The target is the RNAP delta factor from a Syntrophomonadaceae bacterium.

Target sequence: MQMGKKSEADWAYTIIEEKNGPVFVRDLIDEIIKRMNKSNDPKTSASIYTRINIDNRLVHIGEGYWVLRDK

Starting antibody Fv, with heavy (HC) and light (LC) chains each numbered sequentially: VH: EVKLVESGGGLVQPGGSLKLSCAASGITFSSYWMSWVRQTPEKRLEWVAYISSDGSEKYYPDTVKGRFTISRDNAKNSLYLQMSSLRSEDTAMYYCARNSTKNRPGGHMDVWGAGTTVTVSS VL: DIQMTQSPSSLSASLGGKVTITCKASQDIVFALAWYQHKPGKGPRLLIQYAFSLGPDIPSRFTGSGSGRDYSFSISNLEPEDIAIYYCLQFLSSPTFGGGTQLEIK

Structure prediction before any mutation:
């Protein structure tokens, strides 16, 4: 009995894919909070950032902008 | 245990050159971006260079761009900083550091060496 | 470049006490903030990353807080080993450090 729920990083992937271009990390975090109905507080936001940072599908390209890893 | 050991510091005259080395152990060196950071006599910390894990991308602040070159030899687990056209304001303790993330520019450092001193003085 | 203004530049506190150090960024850095401890003869030690997250093997008496441009770092239950210079670092862009805070224990 597996749930197909998206994680924070799965949502980050989806959001960047929908944008089809670089996304600023503040906008990415805020949209993840919105999509997942999370508490909008600093500690939650910082935790989401750490999840984005460790996901191998997501790449920081500088100045706080994120893209999908090509391939 | 992760260990970074810098060497090659010394006393040099203005306009001179010096090459710093950093030996890494206890890590898969080729997986990590690496940095040089310096501490001035006034105790300010200043980022000096980043290099990508495969060495193909290199980044510098304007204060050293054109004078310093970061490089690496992944087969030797070694990081280097070639400094040229040295100025008195380059006097500092130079630290080798490992970047903690897969980030390109703008990552932070999680493991540091103990540093090597460069003094630029007439 | 993003400028980091760290306060105070020095402070003195008693064993067992609590201190707070602040860093203000010239623009929103979105939790891309780390705190370091630096002692003579050693390299800097990562204490806190992403404004809140303790580094490996860092005791919970070290805490971080803040958001946007304004961040704070606190040490509770001060120990003699805490005598050091503390720095913040923004890493949203080309990294820049705060000016440092020298902590003395009286």
């Amino acid at each position: 009995m597996q749930m197909g729920k998206k994680s924070e990083a799965d949502w980050a992937y989806t959001i960047i894919e929908e944008k089809n271009g670089p996304v600023f990390v503040r906008d990415l975090i805020d949209e993840i909070i919105k999509r997942m109905n999370k508490s909008n507080d600093p500690k939650t936001s910082a935790s989401i950032y750490t999840r984005i940072n460790i996901d191998n599908r997501l790449v920081h390209i500088g100045e706080g902008y994120w893209v999908l890893r090509d391939k | 245990e992760v260990k970074l050991v810098e060497s090659g510091g010394g006393l040099v005259q203005p306009g001179g050159s010096l090459k710093l080395s950093c030996a890494a152990s206890g890590i898969t060196f080729s997986s990590y971006w690496m940095s040089w950071v310096r501490q001035t006599p006034e105790k300010r910390l200043e980022w000096v260079a980043y290099i990508s894990s495969d060495g193909s991308e290199k980044y510098y602040p304007d204060t050293v761009k054109g004078r310093f070159t970061i490089s690496r030899d992944n087969a030797k687990n070694s990081l280097y900083l070639q400094m040229s056209s040295l100025r008195s304001e380059d006097t500092a303790m130079y630290y080798c550091a490992r970047n903690s993330t897969k980030n390109r520019p703008g990552g932070h450092m999680d493991v540091w060496g103990a540093g090597t001193t460069v003094t630029v003085s007439s | 470049d993003i400028q980091m203004t760290q306060s105070p530049s020095s402070l003195s506190a008693s064993l067992g006490g609590k201190v707070t150090i602040t860093c203000k960024a010239s623009q929103d850095i979105v939790f891309a903030l780390a705190w370091y401890q630096h002692k003579p003869g050693k390299g800097p030690r990562l204490l806190i990353q992403y404004a809140f997250s303790l580094g490996p093997d860092i005791p919970s008496r070290f805490t971080g807080s803040g958001s946007g441009r304004d961040y704070s770092f606190s040490i509770s239950n001060l120990e003699p080993e805490d005598i050091a210079i503390y720095y913040c670092l923004q890493f949203l862009s080309s990294p820049t450090f705060g000016g440092g805070t020298q902590l003395e224990i009286k």

All structures here are computer models, and the binding outcomes drawn from them are predictions rather than measurements.

What happens when the HC changes from E to K at position 57? Predicted binding is improved over the starting design. Neither side chain at this CDR-H2 position makes lasting contact with the target, so direct contacts do not explain the gain. Elsewhere, LC F31 now rests against target Y49 and LC S53 hydrogen-bonds to target T50, while target N53 loses its packing with HC T101 and its hydrogen bond with LC Y50. The mutation is carried forward.

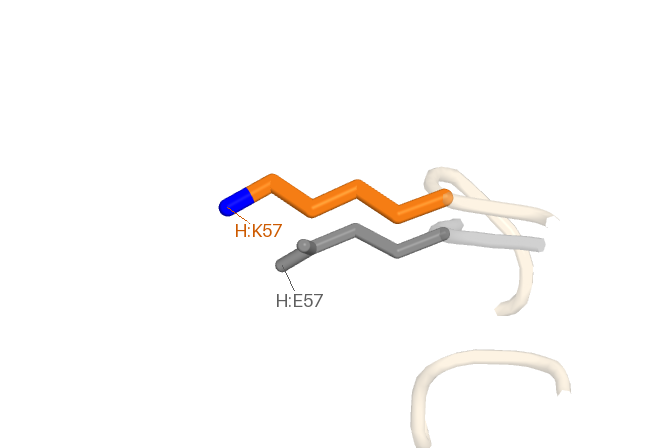
HC E to K at position 57, with the old side chain gray and the new one orange; target residues, blue in the close-ups, are too distant to appear here. Here and below, any dashes link polar atoms that lie close in one sampled model; the text counts only contacts that most of the models share.

How does a design fare with both HC R to K at position 104 and LC F to Y at position 91? It ranks far lower than the best design so far. In CDR-H3, R104 hydrogen-bonds to target N53 and H60 and lies against H60, whereas lysine only leans on target V59. In CDR-L3, either ring at position 91 merely grazes the target. Lysine keeps the charge but may be unable to bridge residues as arginine's broad guanidinium group does, though the effects of the two mutations cannot be separated.

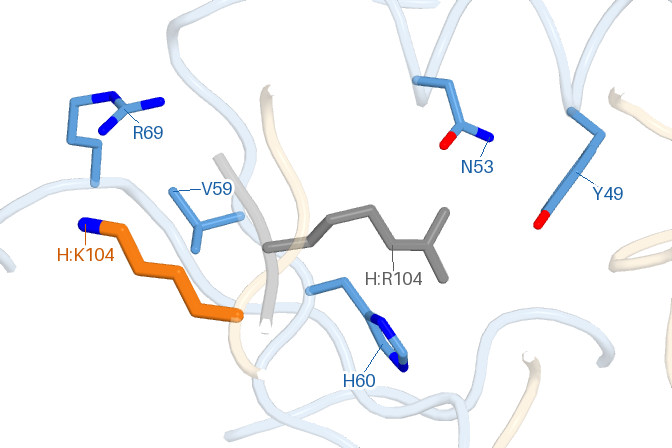
HC R to K at position 104, with target Y49, N53, V59, H60 and R69.

What does LC Y to I at position 50 do? The design is predicted to bind much worse. This CDR-L2 tyrosine lies across Y49, T50 and N53 of a target helix, and isoleucine keeps Y49 and T50 but misses N53. LC F31 also loses target Y49 and LC S53 its bond to target T50, although LC L92 gains a backbone hydrogen bond with target G64. A long, flat ring probably covers this helix better than a short, branched chain.

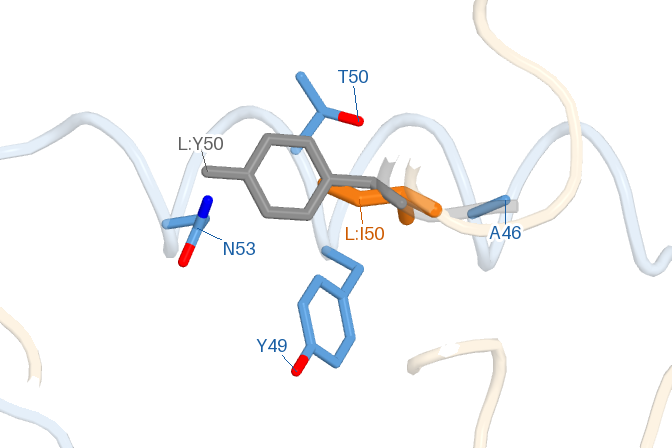
LC Y to I at position 50, beside target A46, Y49, T50 and N53.

What about LC S to T at position 53, also in CDR-L2? Predicted binding is sharply reduced. Serine hydrogen-bonds to target T50, which threonine only brushes. LC F31 loses contact with target Y49, while LC Y50 gains a hydrogen bond to target N53. Since threonine retains a hydroxyl, its extra methyl group may be what fits poorly beside the helix.

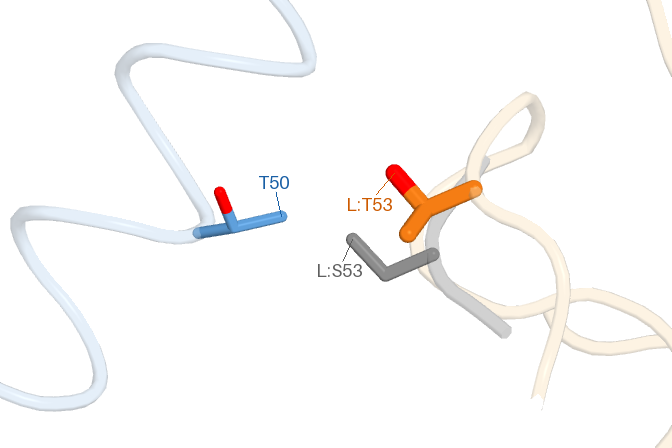
LC S to T at position 53, next to target T50.

What follows from pairing L to Y at position 92 with S to N at position 93 in the LC? This CDR-L3 pair ranks worse. Like leucine, tyrosine sits against the target loop at E63 and G64, and it adds a hydrogen bond to the E63 backbone. LC position 93 hardly reaches target E63 either way. Meanwhile, HC R104 loses its bond to target N53, HC P105 its contact with target I61, and LC V30 its contact with target F24. These losses may outweigh the new bond, but this design cannot assign them to either mutation.

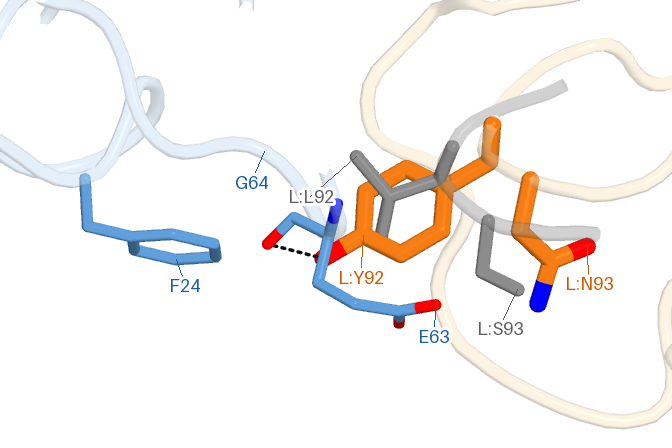
LC L to Y at position 92 and S to N at position 93, with target F24, E63 and G64.

How does LC F to I at position 91 compare? Predicted binding is essentially unchanged, and the mutation is not kept. A glancing contact with target Y49 gives way to an equally faint one with target H60. HC R104 trades its earlier bond to target N53 for bonds to the target backbone at N53 and L58, and LC L92 gains a backbone bond with target G64. The ring at position 91 appears to contribute little directly.

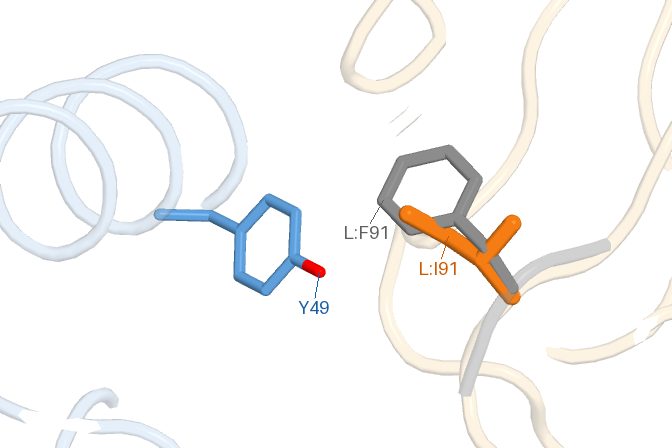
LC F to I at position 91, near target Y49.

What is the effect of LC S to A at position 53? It is predicted to strengthen binding, and it joins HC K57 in the best design so far. Alanine gives up the hydrogen bond to target T50 and only skims that residue, while HC R104 switches from its earlier bond with target N53 to the target backbone at N53 and L58. The serine's bond is evidently dispensable. With alanine ranking above serine and threonine far below it, small size seems to matter more here than a hydroxyl.

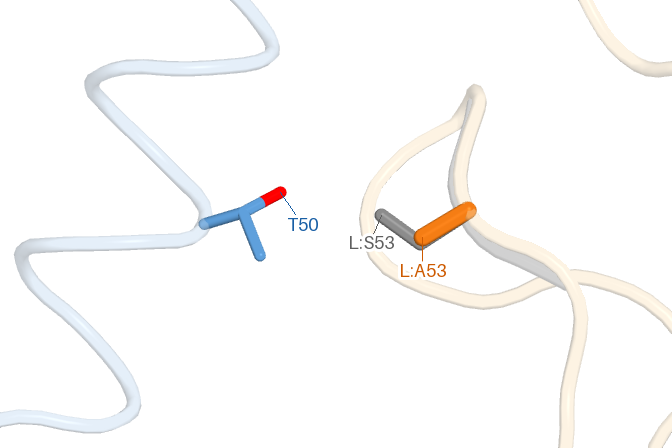
LC S to A at position 53, next to target T50.

Where does LC L to K at position 92 rank? It falls far below the best design so far. Leucine rests against target E63 and G64, but the lysine design cannot be placed reliably on the target, so its contacts offer no explanation. A positive charge near the acidic E63 might look attractive, yet proximity does not guarantee a salt bridge, and partly burying a charge can be costly.

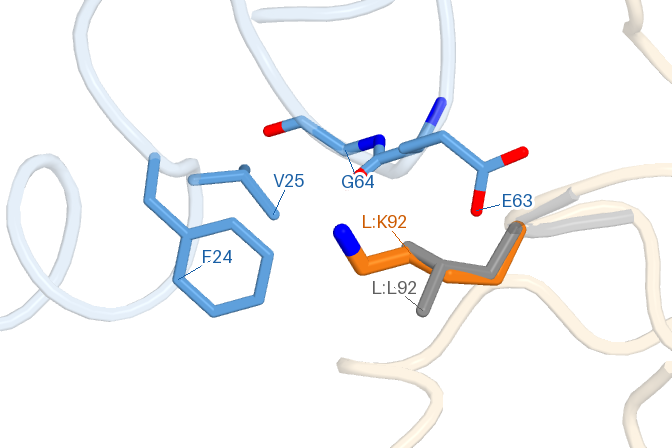
LC L to K at position 92, with the variant overlaid on the earlier pose beside target F24, V25, E63 and G64.

What happens with F to M at position 52 and F to N at position 91, both in the LC? The design ranks higher, and both mutations are carried forward. In CDR-L2, methionine meets the same target helix residues as phenylalanine: P42, K43 and A46. Position 91 exchanges a faint contact with target Y49 for one with target H60, and HC P105 no longer presses against H60. Flexible methionine may follow the helix more comfortably, but the contacts show no clear cause, and neither mutation can be credited alone.

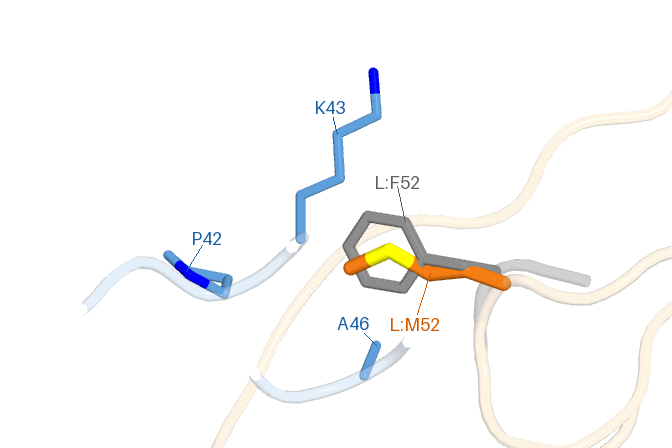
LC F to M at position 52, against target P42, K43 and A46.

How does LC Y to R at position 50 affect the design? It is predicted to weaken binding greatly. The binder shifts, and arginine lies against target F24 instead of the Y49, T50 and N53 patch that tyrosine covers. LC L92 also loses its packing with target E63. Together with the isoleucine result, this suggests that neither an aliphatic nor a long, charged side chain substitutes for the aromatic ring.

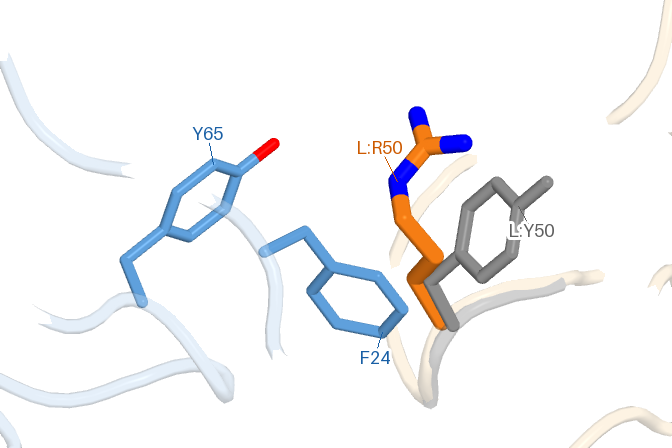
LC Y to R at position 50, with the old binder overlaid on the new pose near target F24 and Y65.

What comes of HC N to D at position 103? The design ranks about level with the best design so far, which stays in place. This CDR-H3 asparagine has no consistent target partner, and aspartate only just reaches target R69. The charges are complementary, but no salt bridge appears, and the encounter is probably too slight to matter.

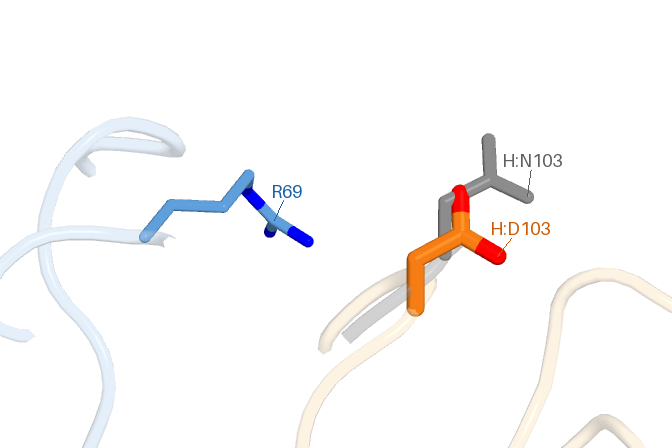
HC N to D at position 103, near target R69.

And HC P to F at position 105, in the same loop? Predicted binding stays about the same, so proline remains. Where proline grazes target H60, phenylalanine makes a backbone hydrogen bond to it and spreads over target H60, I61 and G62. LC L92, however, loses its packing against target E63. The gain and loss may cancel, a reminder that more contact at one position need not improve the whole interface.

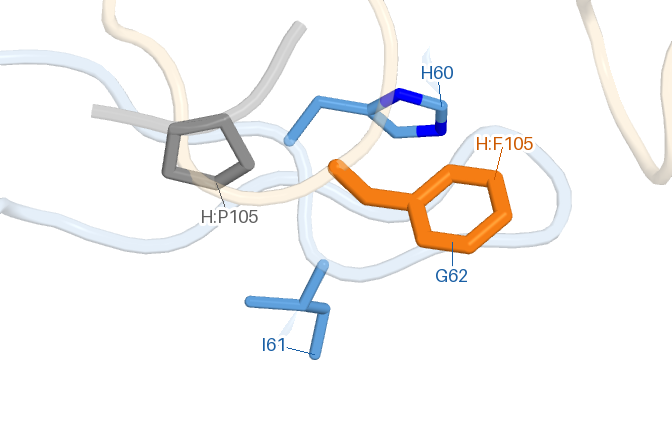
HC P to F at position 105, with the old binder superimposed on the new pose beside target H60, I61 and G62.

What if the LC takes both V to P at position 30 and L to F at position 92? This design is predicted to bind far worse. Beforehand, V30 in CDR-L1 nestles against target F24, V25 and R26, while L92 holds target E63 and G64 through packing and backbone hydrogen bonds. Afterward the binder moves, and neither new residue stays in contact with the target. Proline may distort its loop or phenylalanine may crowd its site; the pair does not reveal which.

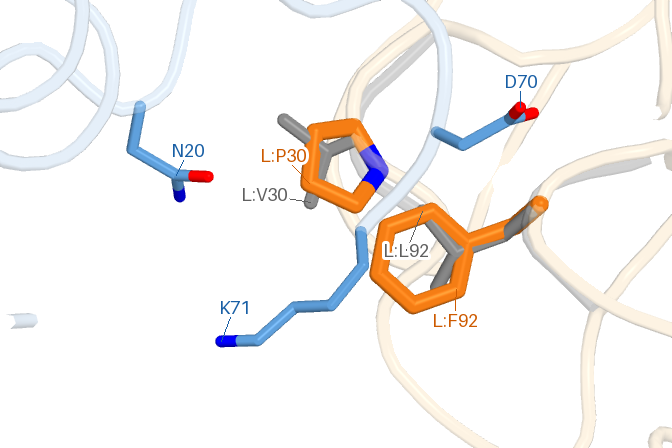
LC V to P at position 30 and L to F at position 92, with the old binder overlaid on the new pose and target N20, D70 and K71 drawn.

How does HC P to V at position 105 fare? It ranks about the same and is not adopted. Valine replaces proline's light touch on target H60 with a backbone hydrogen bond, and LC L92 again loses its packing with target E63. Unlike proline, valine and phenylalanine have a backbone NH to donate, which may explain the bond they share. Neither brings a net predicted benefit.

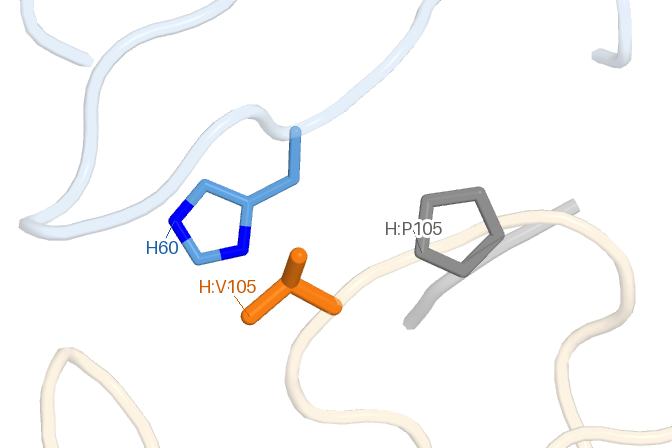
HC P to V at position 105, with the old binder superimposed on the new pose beside target H60.

What does LC F to Y at position 31 do? It leaves predicted binding practically unchanged, and phenylalanine stays. Both rings at this CDR-L1 position sit against the target's helical residues I29, S45, A46 and Y49, and tyrosine also reaches target P42. The shared ring probably does the work, with the hydroxyl simply tolerated.

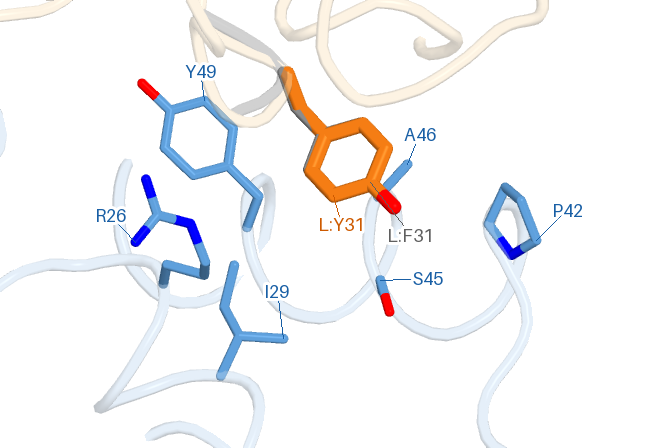
LC F to Y at position 31, among target R26, I29, P42, S45, A46 and Y49.

What is the result of HC N to P at position 103? The design is predicted to bind about as well as the best design so far and does not replace it. Asparagine makes no lasting contact, while proline brushes target V59, and neighboring HC K102 gains hydrogen bonds to the target backbone at D55 and L58. Such bonds replace ones with water, which may be why they add so little.

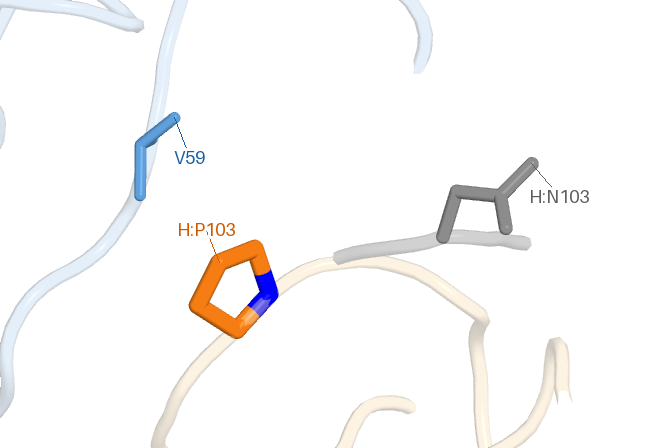
HC N to P at position 103, with the old binder overlaid on the new pose near target V59.

Where does LC L to M at position 92 leave the design? Its rank is about the same, and leucine is retained. Methionine still lies against target E63 and G64 and adds target F24, keeping the backbone hydrogen bond with E63 but not the one with G64. A flexible, nonpolar chain of similar size seems an acceptable substitute.

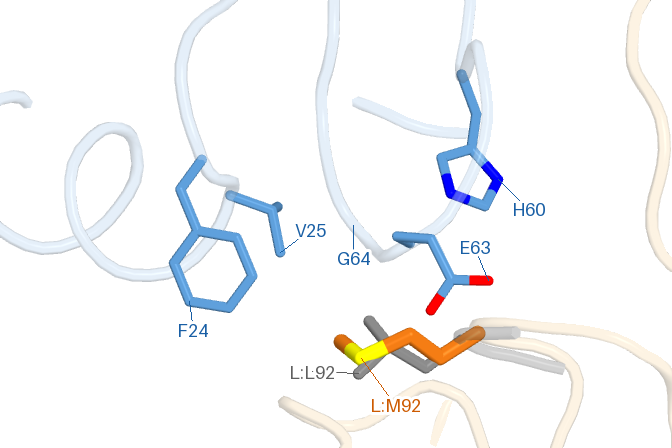
LC L to M at position 92, with target F24, V25, H60, E63 and G64.

What does LC L to Y at position 92 do on its own? Predicted binding is greatly reduced. Tyrosine contacts target F24, E63 and G64 and hydrogen-bonds to the E63 backbone, but leucine's backbone-to-backbone bonds with E63 and G64 are gone. LC V30 also loses target F24, as it does in the earlier design containing Y92. The bulky ring plausibly disturbs both the backbone pairing and its neighbor's packing.

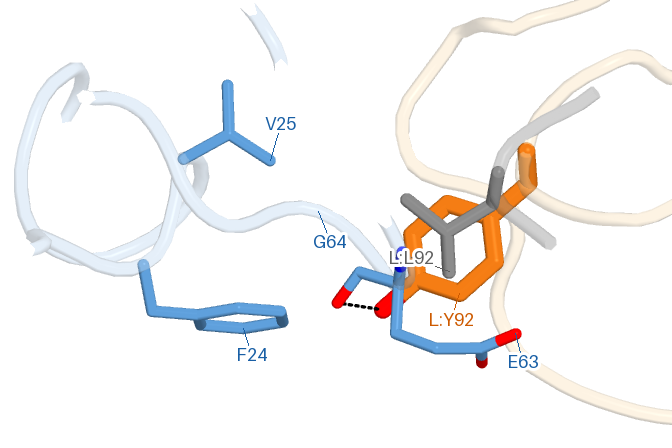
LC L to Y at position 92, with target F24, V25, E63 and G64.

The best design overall combines HC E to K at position 57 with LC F to M at position 52, S to A at position 53 and F to N at position 91. It ranks far higher than the starting design, and its interface is modeled with confidence.

Its sequence is: VH: EVKLVESGGGLVQPGGSLKLSCAASGITFSSYWMSWVRQTPEKRLEWVAYISSDGSKKYYPDTVKGRFTISRDNAKNSLYLQMSSLRSEDTAMYYCARNSTKNRPGGHMDVWGAGTTVTVSS VL: DIQMTQSPSSLSASLGGKVTITCKASQDIVFALAWYQHKPGKGPRLLIQYAMALGPDIPSRFTGSGSGRDYSFSISNLEPEDIAIYYCLQNLSSPTFGGGTQLEIK

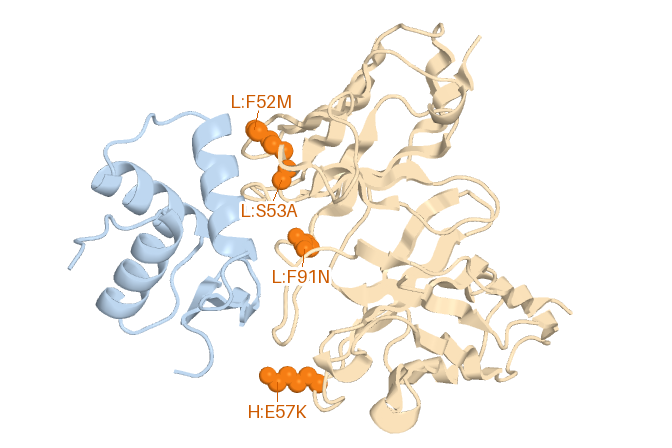
The whole final complex, with the target pale blue, the binder pale orange and the side chains that differ from the start as orange spheres.

Against this target, the predictions favor an interface carried mostly by the LC. The target's helical face is best covered by tyrosine at LC 50 and an aromatic ring at LC 31, with a small residue, preferably alanine, at LC 53. Methionine at LC 52 and asparagine at LC 91 are favored as a pair. At LC 92, leucine or methionine preserves backbone pairing with the target loop around E63 and G64. The modeled interface also includes LC V30 against target F24, V25 and R26, a salt bridge from LC D28 to target R26, and LC S67 against target P42, though none of these is tested alone.

On the HC, the predictions favor lysine at position 57, for reasons the contacts leave open, and probably arginine at position 104, which bonds to the target backbone at N53 and D55 in the best design. HC positions 103 and 105 tolerate the substitutions tried without benefit. The changes to avoid, on these predictions, are isoleucine or arginine at LC 50, threonine at LC 53, lysine or tyrosine at LC 92, and proline at LC 30 combined with phenylalanine at LC 92.